# Swapping residues in an antibody against a Streptomyces I36 peptidase inhibitor

The target, a Streptomyces protein of peptidase inhibitor family I36: MAGPATADSSGASAAECPPGGSLCLYEGTDFTGERFTVSSLGPGGVCVSLVDHGWGDRARSAINTHSGHAAMFLNDDCLGGPYQVPGNSSLADFGSFVPKSVWVPAD

The starting binder, an antibody Fv: VH: EVQLVQSGAEVKKPGSSVKVSCKASGYTITEYYMHWVRQAPGQSLEWIGYINPKYGLADYNQKFKNRATLTVDNPTNTAYMELSSLRSEDTAFYYCVNFEKTTDYWGQGTLVTVSS VL: DIQLTQSPSTLSASVGDRVTITCRASESVSGFGRDFLTWFQQKPGKAPKLLMYAGSKLGSGVPSRFSGSGSGTEFTLTISSLQPDDFATYYCQQSGDGKWSFGQGTKVEVK

The two are predicted to dock like this:
């Protein structure tokens, strides 16, 4: 089950993306613009619909503070992928990949 | 009902270009990514690329990156695939396809024949 | 690039036979709680049709005599009792690296 969604219009930094188990998606490249944060609340990884949270086709960069890899998908329900966001790393520009759903690991 | 209707068959000379259209009905083309796939007669399927129709952003199989261009025209609910510098090995059926969850919708296919 | 190899390339079968088709990937196409392997059926002169997705899930309207199994690098499509409508070519397709590739196909033909 995905964690609650939050939105934050401030610029992104490692201190602002919660450490130790969050995927932070940003509307702009280079971690700019509004932020949507995804975490698994259970012991396993989870597929989260961005469309259901009003974030489909919006994210352009990400910071992943999970130790495990997260993944992004072209379509809802974690179909049409994966495109990986490595653990403890960031992607400043997704290019043409604009996700409709994501999978996040458990921490 | 969702339908993808493609433009008709084309006969082209080597070195020219072809632009295949794919008109969607029963849904708005910006709702789902559009993929393009080809199949030479008697051969397997080959992925060309996809386009995010909302932003007009495309990604391509490396094989086609310098020759293929995927576009959409939202007012006409139509996707396009253009392939330039045609050669005989580009002779194939070209398909547009999208996926709506567990259902695939394919165009009827467009035969492009490249011959002198 | 992930390469897919199907076996056999051609098989001859009769109505009622159990048919098994294998797809082997050069590297794992599994992860993130999913198998990124799809099976398509194609009849002569027609576009392909989704048969199985996510390795083992049936496409919409696909009869239950079709089943998929496997994970990682090896996947199997099984038809439990072949019907006349099932004589066709079957393709596996992967998206495990974010790009599509297809197997060379398996033609199931009348014995």
């Amino acid at each position: 089950m995905a964690g609650p969604a939050t939105a934050d219009s401030s610029g992104a930094s490692a201190a602002e993306c919660p450490p130790g188990g969050s995927l932070c998606l940003y509307e702009g490249t280079d971690f700019t613009g509004e932020r949507f944060t995804v975490s698994s609340l259970g012991p396993g990884g989870v597929c989260v619909s961005l469309v259901d949270h009003g974030w489909g086709d919006r994210a352009r960069s990400a910071i992943n503070t999970h130790s495990g890899h997260a993944a992004m998908f072209l379509n809802d329900d974690c179909l049409g992928g994966p495109y990986q966001v490595p653990g403890n790393s960031s992607l400043a520009d997704f290019g043409s990949f604009v996700p409709k759903s994501v999978w996040v690991p458990a921490d | 009902e969702v339908q993808l209707v493609q433009s008709g068959a084309e006969v082209k000379k080597p070195g020219s270009s072809v632009k295949v259209s794919c008109k969607a009905s029963g849904y708005t083309i910006t709702e789902y990514y559009m993929h393009w796939v080809r199949q030479a007669p008697g051969q397997s399927l080959e992925w060309i690329g996809y386009i995010n129709p909302k932003y007009g952003l495309a990604d391509y199989n490396q094989k086609f990156k310098n020759r293929a261009t995927l576009t959409v025209d939202n007012p006409t609910n139509t996707a396009y695939m253009e392939l330039s510098s045609l050669r005989s090995e580009d002779t194939a059926f070209y398909y547009c396809v999208n996926f709506e969850k567990t259902t695939d919708y394919w165009g009827q296919g467009t035969l492009v024949t490249v011959s002198s | 690039d992930i390469q897919l190899t199907q076996s056999p390339s051609t098989l001859s079968a009769s109505v009622g036979d159990r048919v098994t088709i294998t797809c082997r990937a050069s590297e794992s196409v599994s992860g993130f709680g999913r198998d990124f392997l799809t099976w398509f059926q194609q009849k002569p002169g027609k576009a392909p049709k989704l048969l199985m997705y996510a390795g083992s899930k049936l496409g919409s309207g696909v009869p239950s005599r079709f089943s998929g199994s496997g994970s990682g690098t090896e996947f199997t499509l099984t038809i439990s009792s072949l019907q006349p409508d099932d004589f066709a070519t079957y393709y596996c397709q992967q998206s495990g690296d974010g790009k599509w590739s297809f197997g060379q196909g398996t033609k199931v033909e009348v014995k």

Numbering runs sequentially along each chain and follows no antibody scheme. All structures and effects on binding here come from computation, not from experiment.

The site is mostly loops, with some strand residues. Heavy Y33 and Y50 lie against target L74, and heavy Y55 against target D57 and V98. Light F32 sits among target H69, A71, P82, Q84 and W103, while light R34, F36, Y53 and S95 line the target loop from D77 to P82.

Each variant is built on, and compared with, the best design so far, called the parent.

## Heavy Y33→F/L57→F

Might this variant be expected to bind the target more poorly?

Result: Yes, far poorer binding is expected. In the parent, heavy Y33 lies against target L74 and K100 and hydrogen-bonds to the V98 backbone, while heavy L57 rests on target S96. Phenylalanine lacks the hydroxyl for that bond, a plausible cost, but the variant has no reliable pose to confirm it.

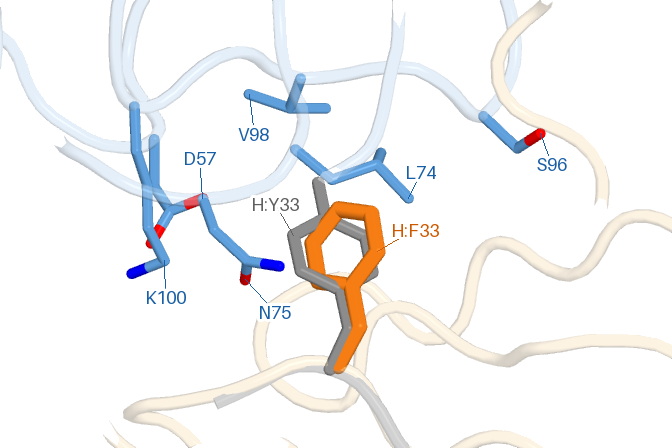
Heavy Y33→F overlaid on the parent's pose near target L74, V98 and K100, with the old side chain gray, the new one orange and target residues blue. Throughout, dashed lines are the polar contacts of just the one model drawn; the text goes by what most predictions agree on, which may be fewer bonds.

## Heavy D59→Y/T102→D

What verdict would you give these swaps for binding the target?

Result: Favourable; predicted binding goes up, and this becomes the parent. Heavy 59 in CDR-H2 only grazes target S96 as either residue, and heavy 102 in CDR-H3 makes no lasting contact. Neighbouring heavy K101 now rests on target L79, so the benefit may be indirect.

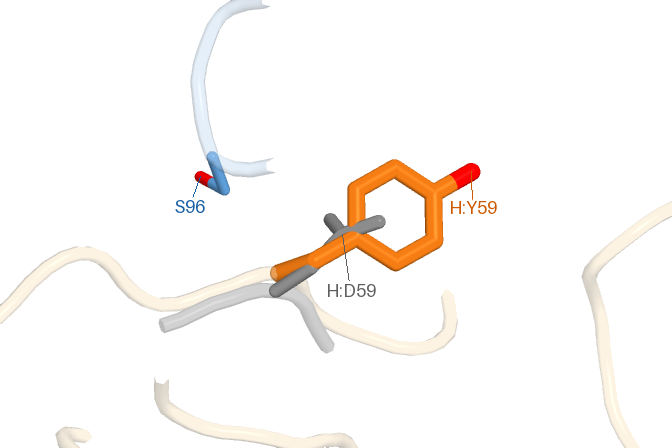
Heavy D59→Y beside target S96.

## Heavy F99→Y/light R34→D

If we introduce these swaps, should we expect the binder to improve?

Result: No, expect a decline. Light 34 in CDR-L1 loses its hydrogen bond to the target D77 backbone, and heavy K101 leaves target L79. Heavy 99 skims target N75 either way. Aspartate cannot replace arginine as a donor, and its charge may suit this acidic loop poorly.

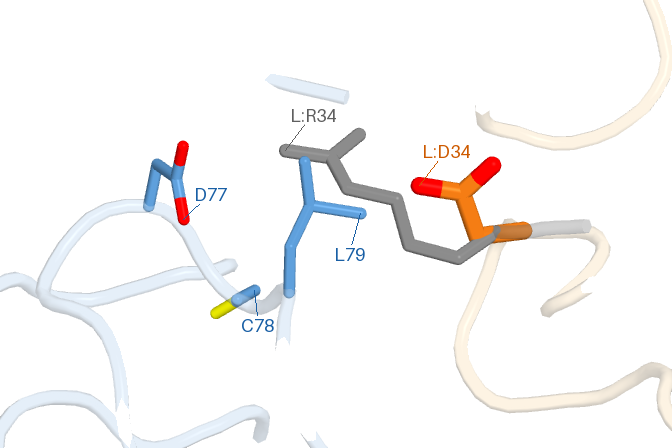
Light R34→D beside target D77, C78 and L79.

## Heavy E31→D/Y50→L

Might this pair be expected to weaken binding?

Result: Yes, much weaker binding is predicted. Heavy 31 keeps its backbone hydrogen bond to target K100. Heavy Y50 in CDR-H2 presses against target L74, whereas leucine hardly reaches L74 or Y83, making the lost ring the likelier cause.

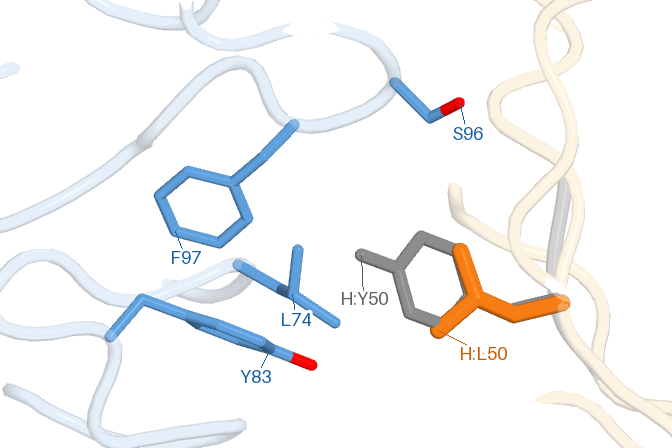
Heavy Y50→L among target L74, Y83, S96 and F97.

## Light F32→A/G33→W

What is your verdict on these neighbouring swaps?

Result: Unfavourable; predicted binding falls sharply, and no dependable pose emerges. In the parent, light F32 covers the target patch around A71, P82 and W103, and light G33 just brushes W103. Alanine probably leaves that patch bare, and tryptophan may crowd the CDR-L1 loop.

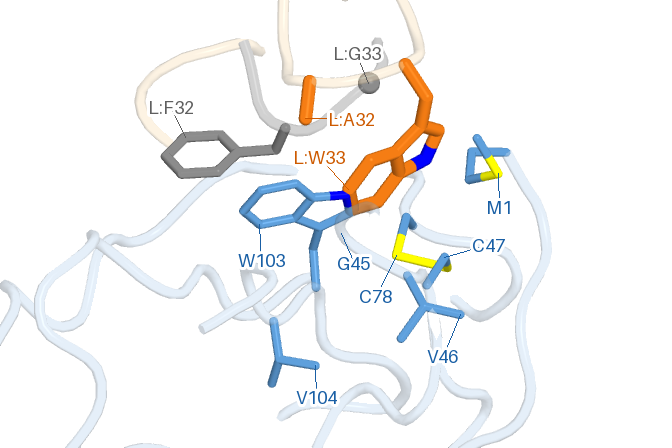
Light F32→A/G33→W overlaid on the parent's pose, with target V46, C47, C78 and W103.

## Heavy K54→R/light R34→N

Should we expect a better binder from these swaps?

Result: No, expect it to get worse. Heavy 54 goes from glancing contact to resting against target D57, but light 34 gives up its hydrogen bond to the target D77 backbone. Asparagine can donate such a bond, yet is probably too short here.

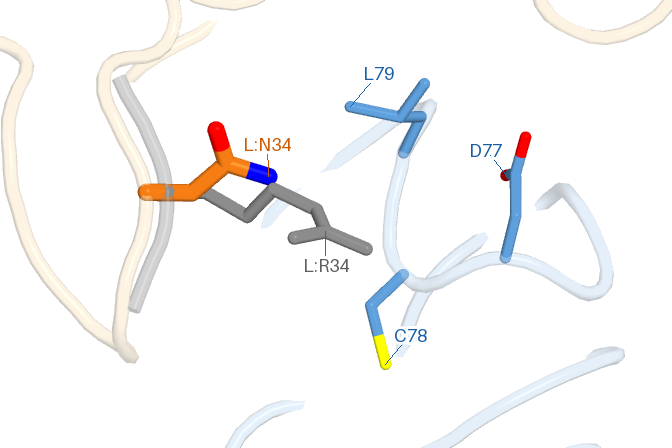
Light R34→N beside target D77, C78 and L79.

## Light R34→S/F36→Y

Might this variant bind more poorly than its parent?

Result: No; predicted binding is similar, and the parent stays. Serine loses the bond to the target D77 backbone, and heavy K101 leaves target L79. Light Y36 keeps the phenylalanine's contacts with target F73, G81 and P82. The swaps may both be mild, or may offset each other.

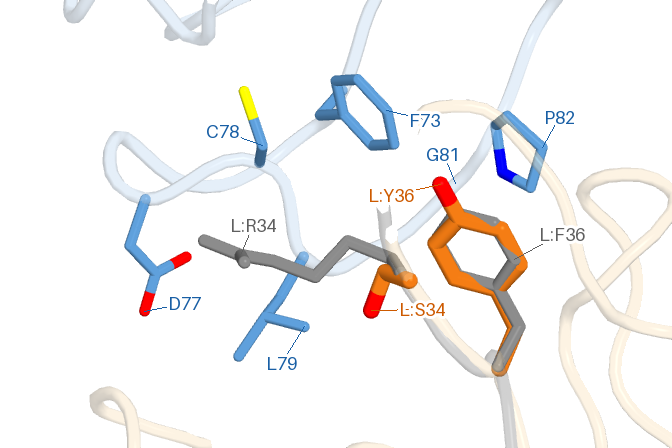
Light R34→S/F36→Y with target F73, D77, G81 and P82.

## Heavy N52→K/Y59→D

What verdict would you give this CDR-H2 pair?

Result: Unfavourable; computed binding drops a long way. Heavy N52 lightly touches target D57, S96 and V98. Lysine forms a salt bridge with target D57 but also approaches target K100, where repulsion may outweigh the gain. Heavy 59 remains marginal, although heavy A58 loses its backbone hydrogen bond to target S96.

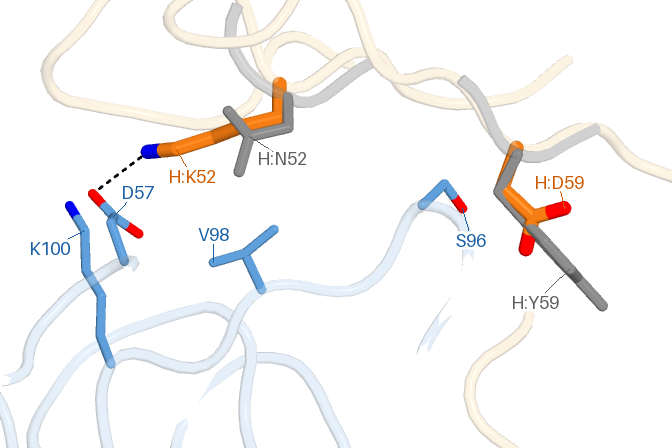
Heavy N52→K/Y59→D near target D57, S96, V98 and K100.

## Heavy Y59→K/light S95→N

If we make these swaps, should the binder improve?

Result: No, expect no meaningful change; the parent stays. Light 95 in CDR-L3 trades a hydrogen bond to the target G81 backbone for packing against that residue. Heavy 59 still only grazes target S96, and heavy A58 loses its bond there. Light F32 gains target F73 while losing H69.

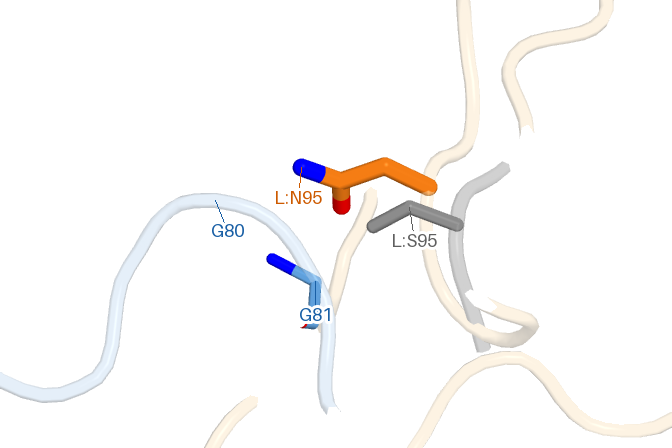
Light S95→N beside target G80 and G81.

## Light F32→D/S95→Y

Might poorer binding be expected of this variant?

Result: Yes, it is predicted to bind far more poorly. The swaps replace the ring lying against target P82 and W103 and the serine bonded to the target G81 backbone. Burying a charge and adding bulk could each hurt, but the pose is too uncertain to tell.

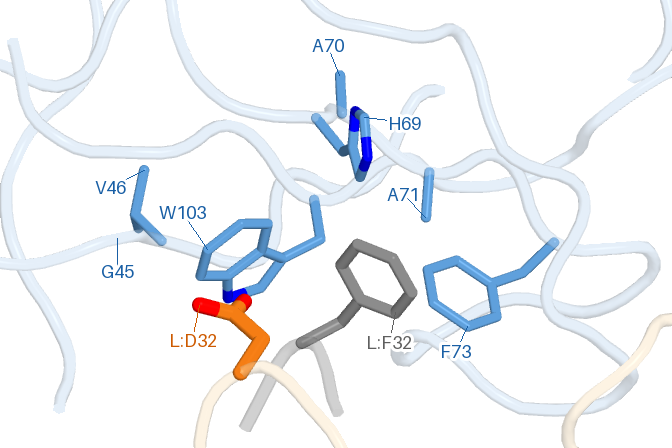
Light F32→D overlaid on the parent's pose near target H69, A71, F73 and W103.

## Heavy Y59→F/light F32→W

How would you judge these aromatic swaps?

Result: Neutral; predicted binding is flat, and the parent stays. Light W32 covers much the same patch, adding target F73 but losing H69 and the backbone hydrogen bond to target W103. Heavy 59 remains at the fringe of target S96. The patch seems to accept a larger ring.

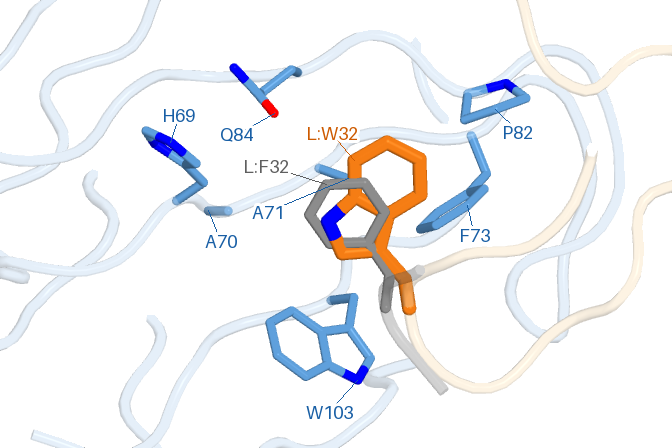
Light F32→W among target A71, F73, P82, Q84 and W103.

## Heavy Y59→D/light F36→Y

If we introduce this pair, should we expect improvement?

Result: Yes, improvement is expected, and this becomes the parent. Heavy 59 returns to aspartate, still barely engaged, and light Y36 retains target F73, G81 and P82. The new contacts lie elsewhere. Heavy Y50 meets and hydrogen-bonds to target S96 as heavy A58 lets go, and light D97 bonds to target P82, backbone to backbone.

Both swaps have appeared before with other partners. One reading is that light Y36 helps and that light R34→S masks the benefit, though no variant isolates it.

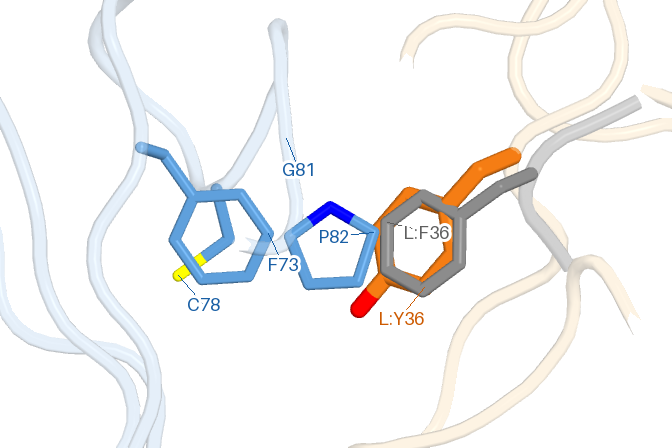
Light F36→Y beside target F73, C78, G81 and P82.

## Heavy Y50→I/L57→W

Might these swaps be expected to reduce binding?

Result: Yes, a large reduction is expected. Heavy I50 loses the tyrosine's hold on target S96 and scarcely reaches L74. Heavy W57 spreads from target S96 onto L74, Y83 and F97, and gains elsewhere include a salt bridge from heavy K101 to target D77. However, heavy E31 loses its hydrogen bond to target K100, and heavy N52 and K54 lose theirs to target D57. The new contacts apparently cannot replace the old.

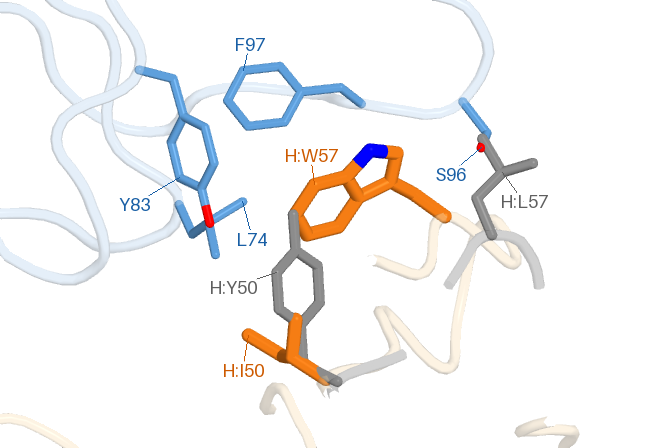
Heavy Y50→I/L57→W, with the parent overlaid on the new pose, near target L74, Y83, S96 and F97.

## Heavy Y55→W/light G96→D

What verdict would you give this variant?

Result: Favourable; modelled binding rises, and this becomes the parent. Heavy W55 keeps the hydrogen bond to the target D57 backbone and the contact with V98, and now leans on target R60 instead of D57. An indole against arginine may offer a cation–π interaction.

Light 96 only brushes target G81 and P82 before and after, but could still contribute. The hydrogen bond to target S96 passes from heavy Y50 back to heavy A58, and heavy K54 loses its bond to target D57.

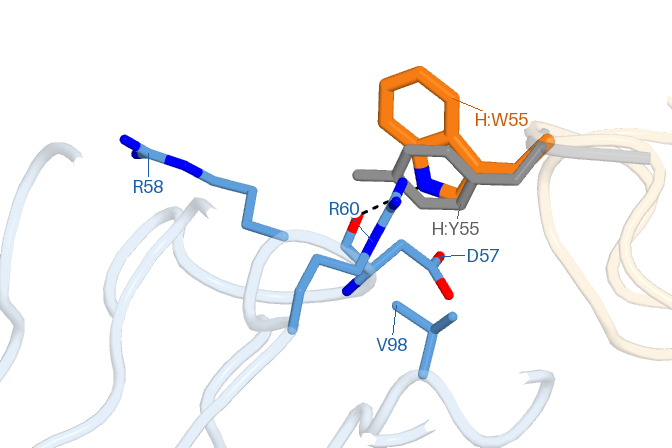
Heavy Y55→W beside target D57, R58, R60 and V98.

## Heavy Y32→G/light Y36→V

Should we expect these smaller side chains to improve the binder?

Result: No, expect a steep decline. Light V36 keeps target P82 but loses F73 and G81, probably for lack of reach. Heavy 32 hardly touches target K100 either way, though glycine may loosen CDR-H1. Heavy W55 also leaves target R60, and light R34 loses a bond to the target C78 backbone.

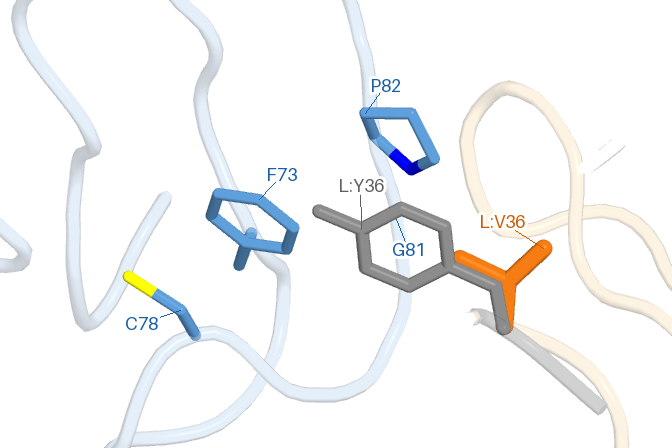
Light Y36→V beside target F73, C78, G81 and P82.

## Heavy Y50→K/N52→D

Might this variant be expected to bind less well?

Result: Yes, far weaker binding is predicted. Heavy K50 keeps target L74 but loses S96. Heavy N52 hydrogen-bonds to target D57 in this parent, whereas aspartate rests on target V98 and may repel D57. Heavy K54 gains a salt bridge to target D57, but heavy A58 and light F32 lose their backbone bonds to the target.

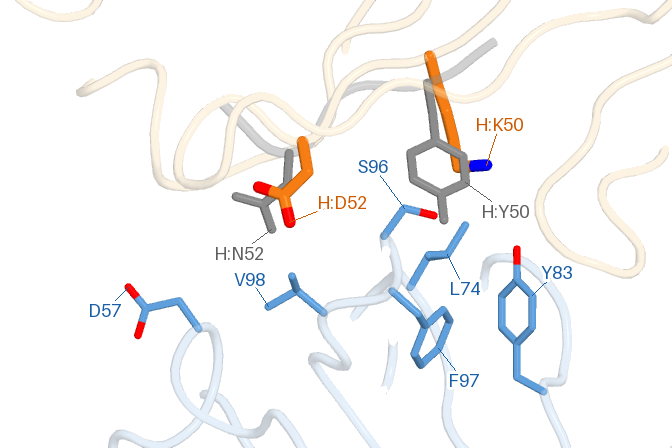
Heavy Y50→K/N52→D near target D57, L74, S96 and V98.

## Heavy N52→R/light F32→W

What is your verdict on these larger side chains?

Result: Unfavourable; predicted binding falls greatly. Heavy R52 replaces the hydrogen bond to target D57 with a salt bridge. Light W32 adds target F73 but loses its backbone bond to W103, while heavy A58 releases target S96 and light Y36 leaves target G81. With other polar contacts gained, the contacts do not clearly explain the fall. Since light W32 is tolerated in an earlier variant, suspicion falls on the bulky arginine.

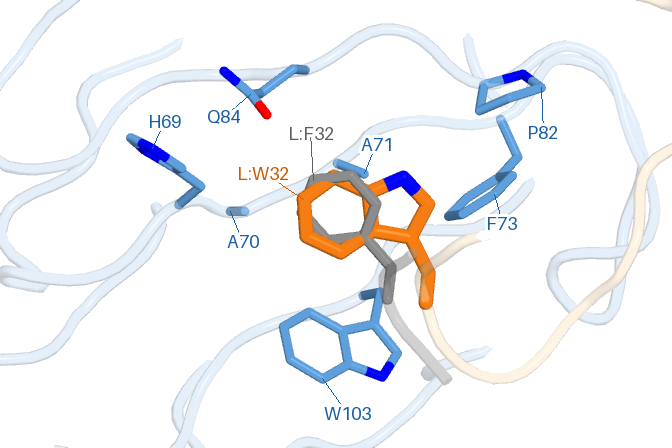
Light F32→W among target H69, A71, F73, P82 and W103.

## Heavy Y33→W/light F32→D

If we introduce these swaps, should binding improve?

Result: No, expect a large decline. The binder shifts on the target. Light D32 abandons the patch around target W103 for V48 and H53. Heavy W33 keeps target L74 but moves its hydrogen bond from the target backbone at V98 to P82, and heavy W55 loses target V98. Either swap could drive the displacement.

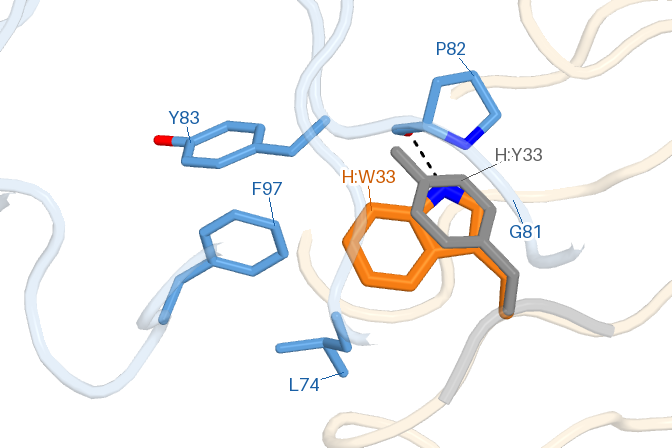
Heavy Y33→W, with the parent overlaid on the new pose, near target L74, P82, Y83 and F97.

## Heavy Y55→W/T102→D/light F36→Y/G96→D

The best design carries these swaps. It has a confidently modelled interface and is predicted to bind far better than the start.

Its sequence: VH: EVQLVQSGAEVKKPGSSVKVSCKASGYTITEYYMHWVRQAPGQSLEWIGYINPKWGLADYNQKFKNRATLTVDNPTNTAYMELSSLRSEDTAFYYCVNFEKDTDYWGQGTLVTVSS VL: DIQLTQSPSTLSASVGDRVTITCRASESVSGFGRDYLTWFQQKPGKAPKLLMYAGSKLGSGVPSRFSGSGSGTEFTLTISSLQPDDFATYYCQQSDDGKWSFGQGTKVEVK

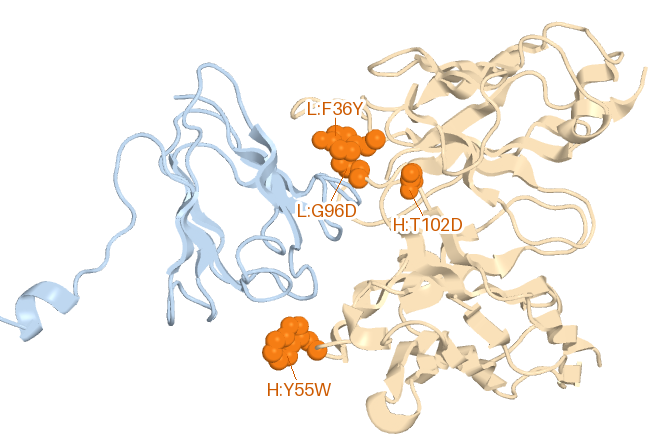
The final complex, with the target pale blue, the binder pale orange and side chains that differ from the start as orange spheres.

## What this target wants from a binder

Because the swaps come in pairs, preferences at single positions are inferences. On the light chain, the predictions favour an aromatic ring at 32 against target A71, P82 and W103, and another at 36, preferably tyrosine, over target F73, G81 and P82. Light 34 seems to need arginine's long reach to the target backbone at D77 and C78.

On the heavy chain, they favour tyrosines at 33 and 50 around target L74, a small neutral asparagine at 52 beside target D57, and tryptophan at 55 against target R60 and V98. Heavy 59 accepts varied side chains. The aspartates at heavy 102 and light 96 accompany predicted gains with little or no direct contact.

The predictions argue against replacing the interface rings with small, aliphatic or charged residues, against altering heavy Y33, and against either charge at heavy 52, even one that forms a salt bridge.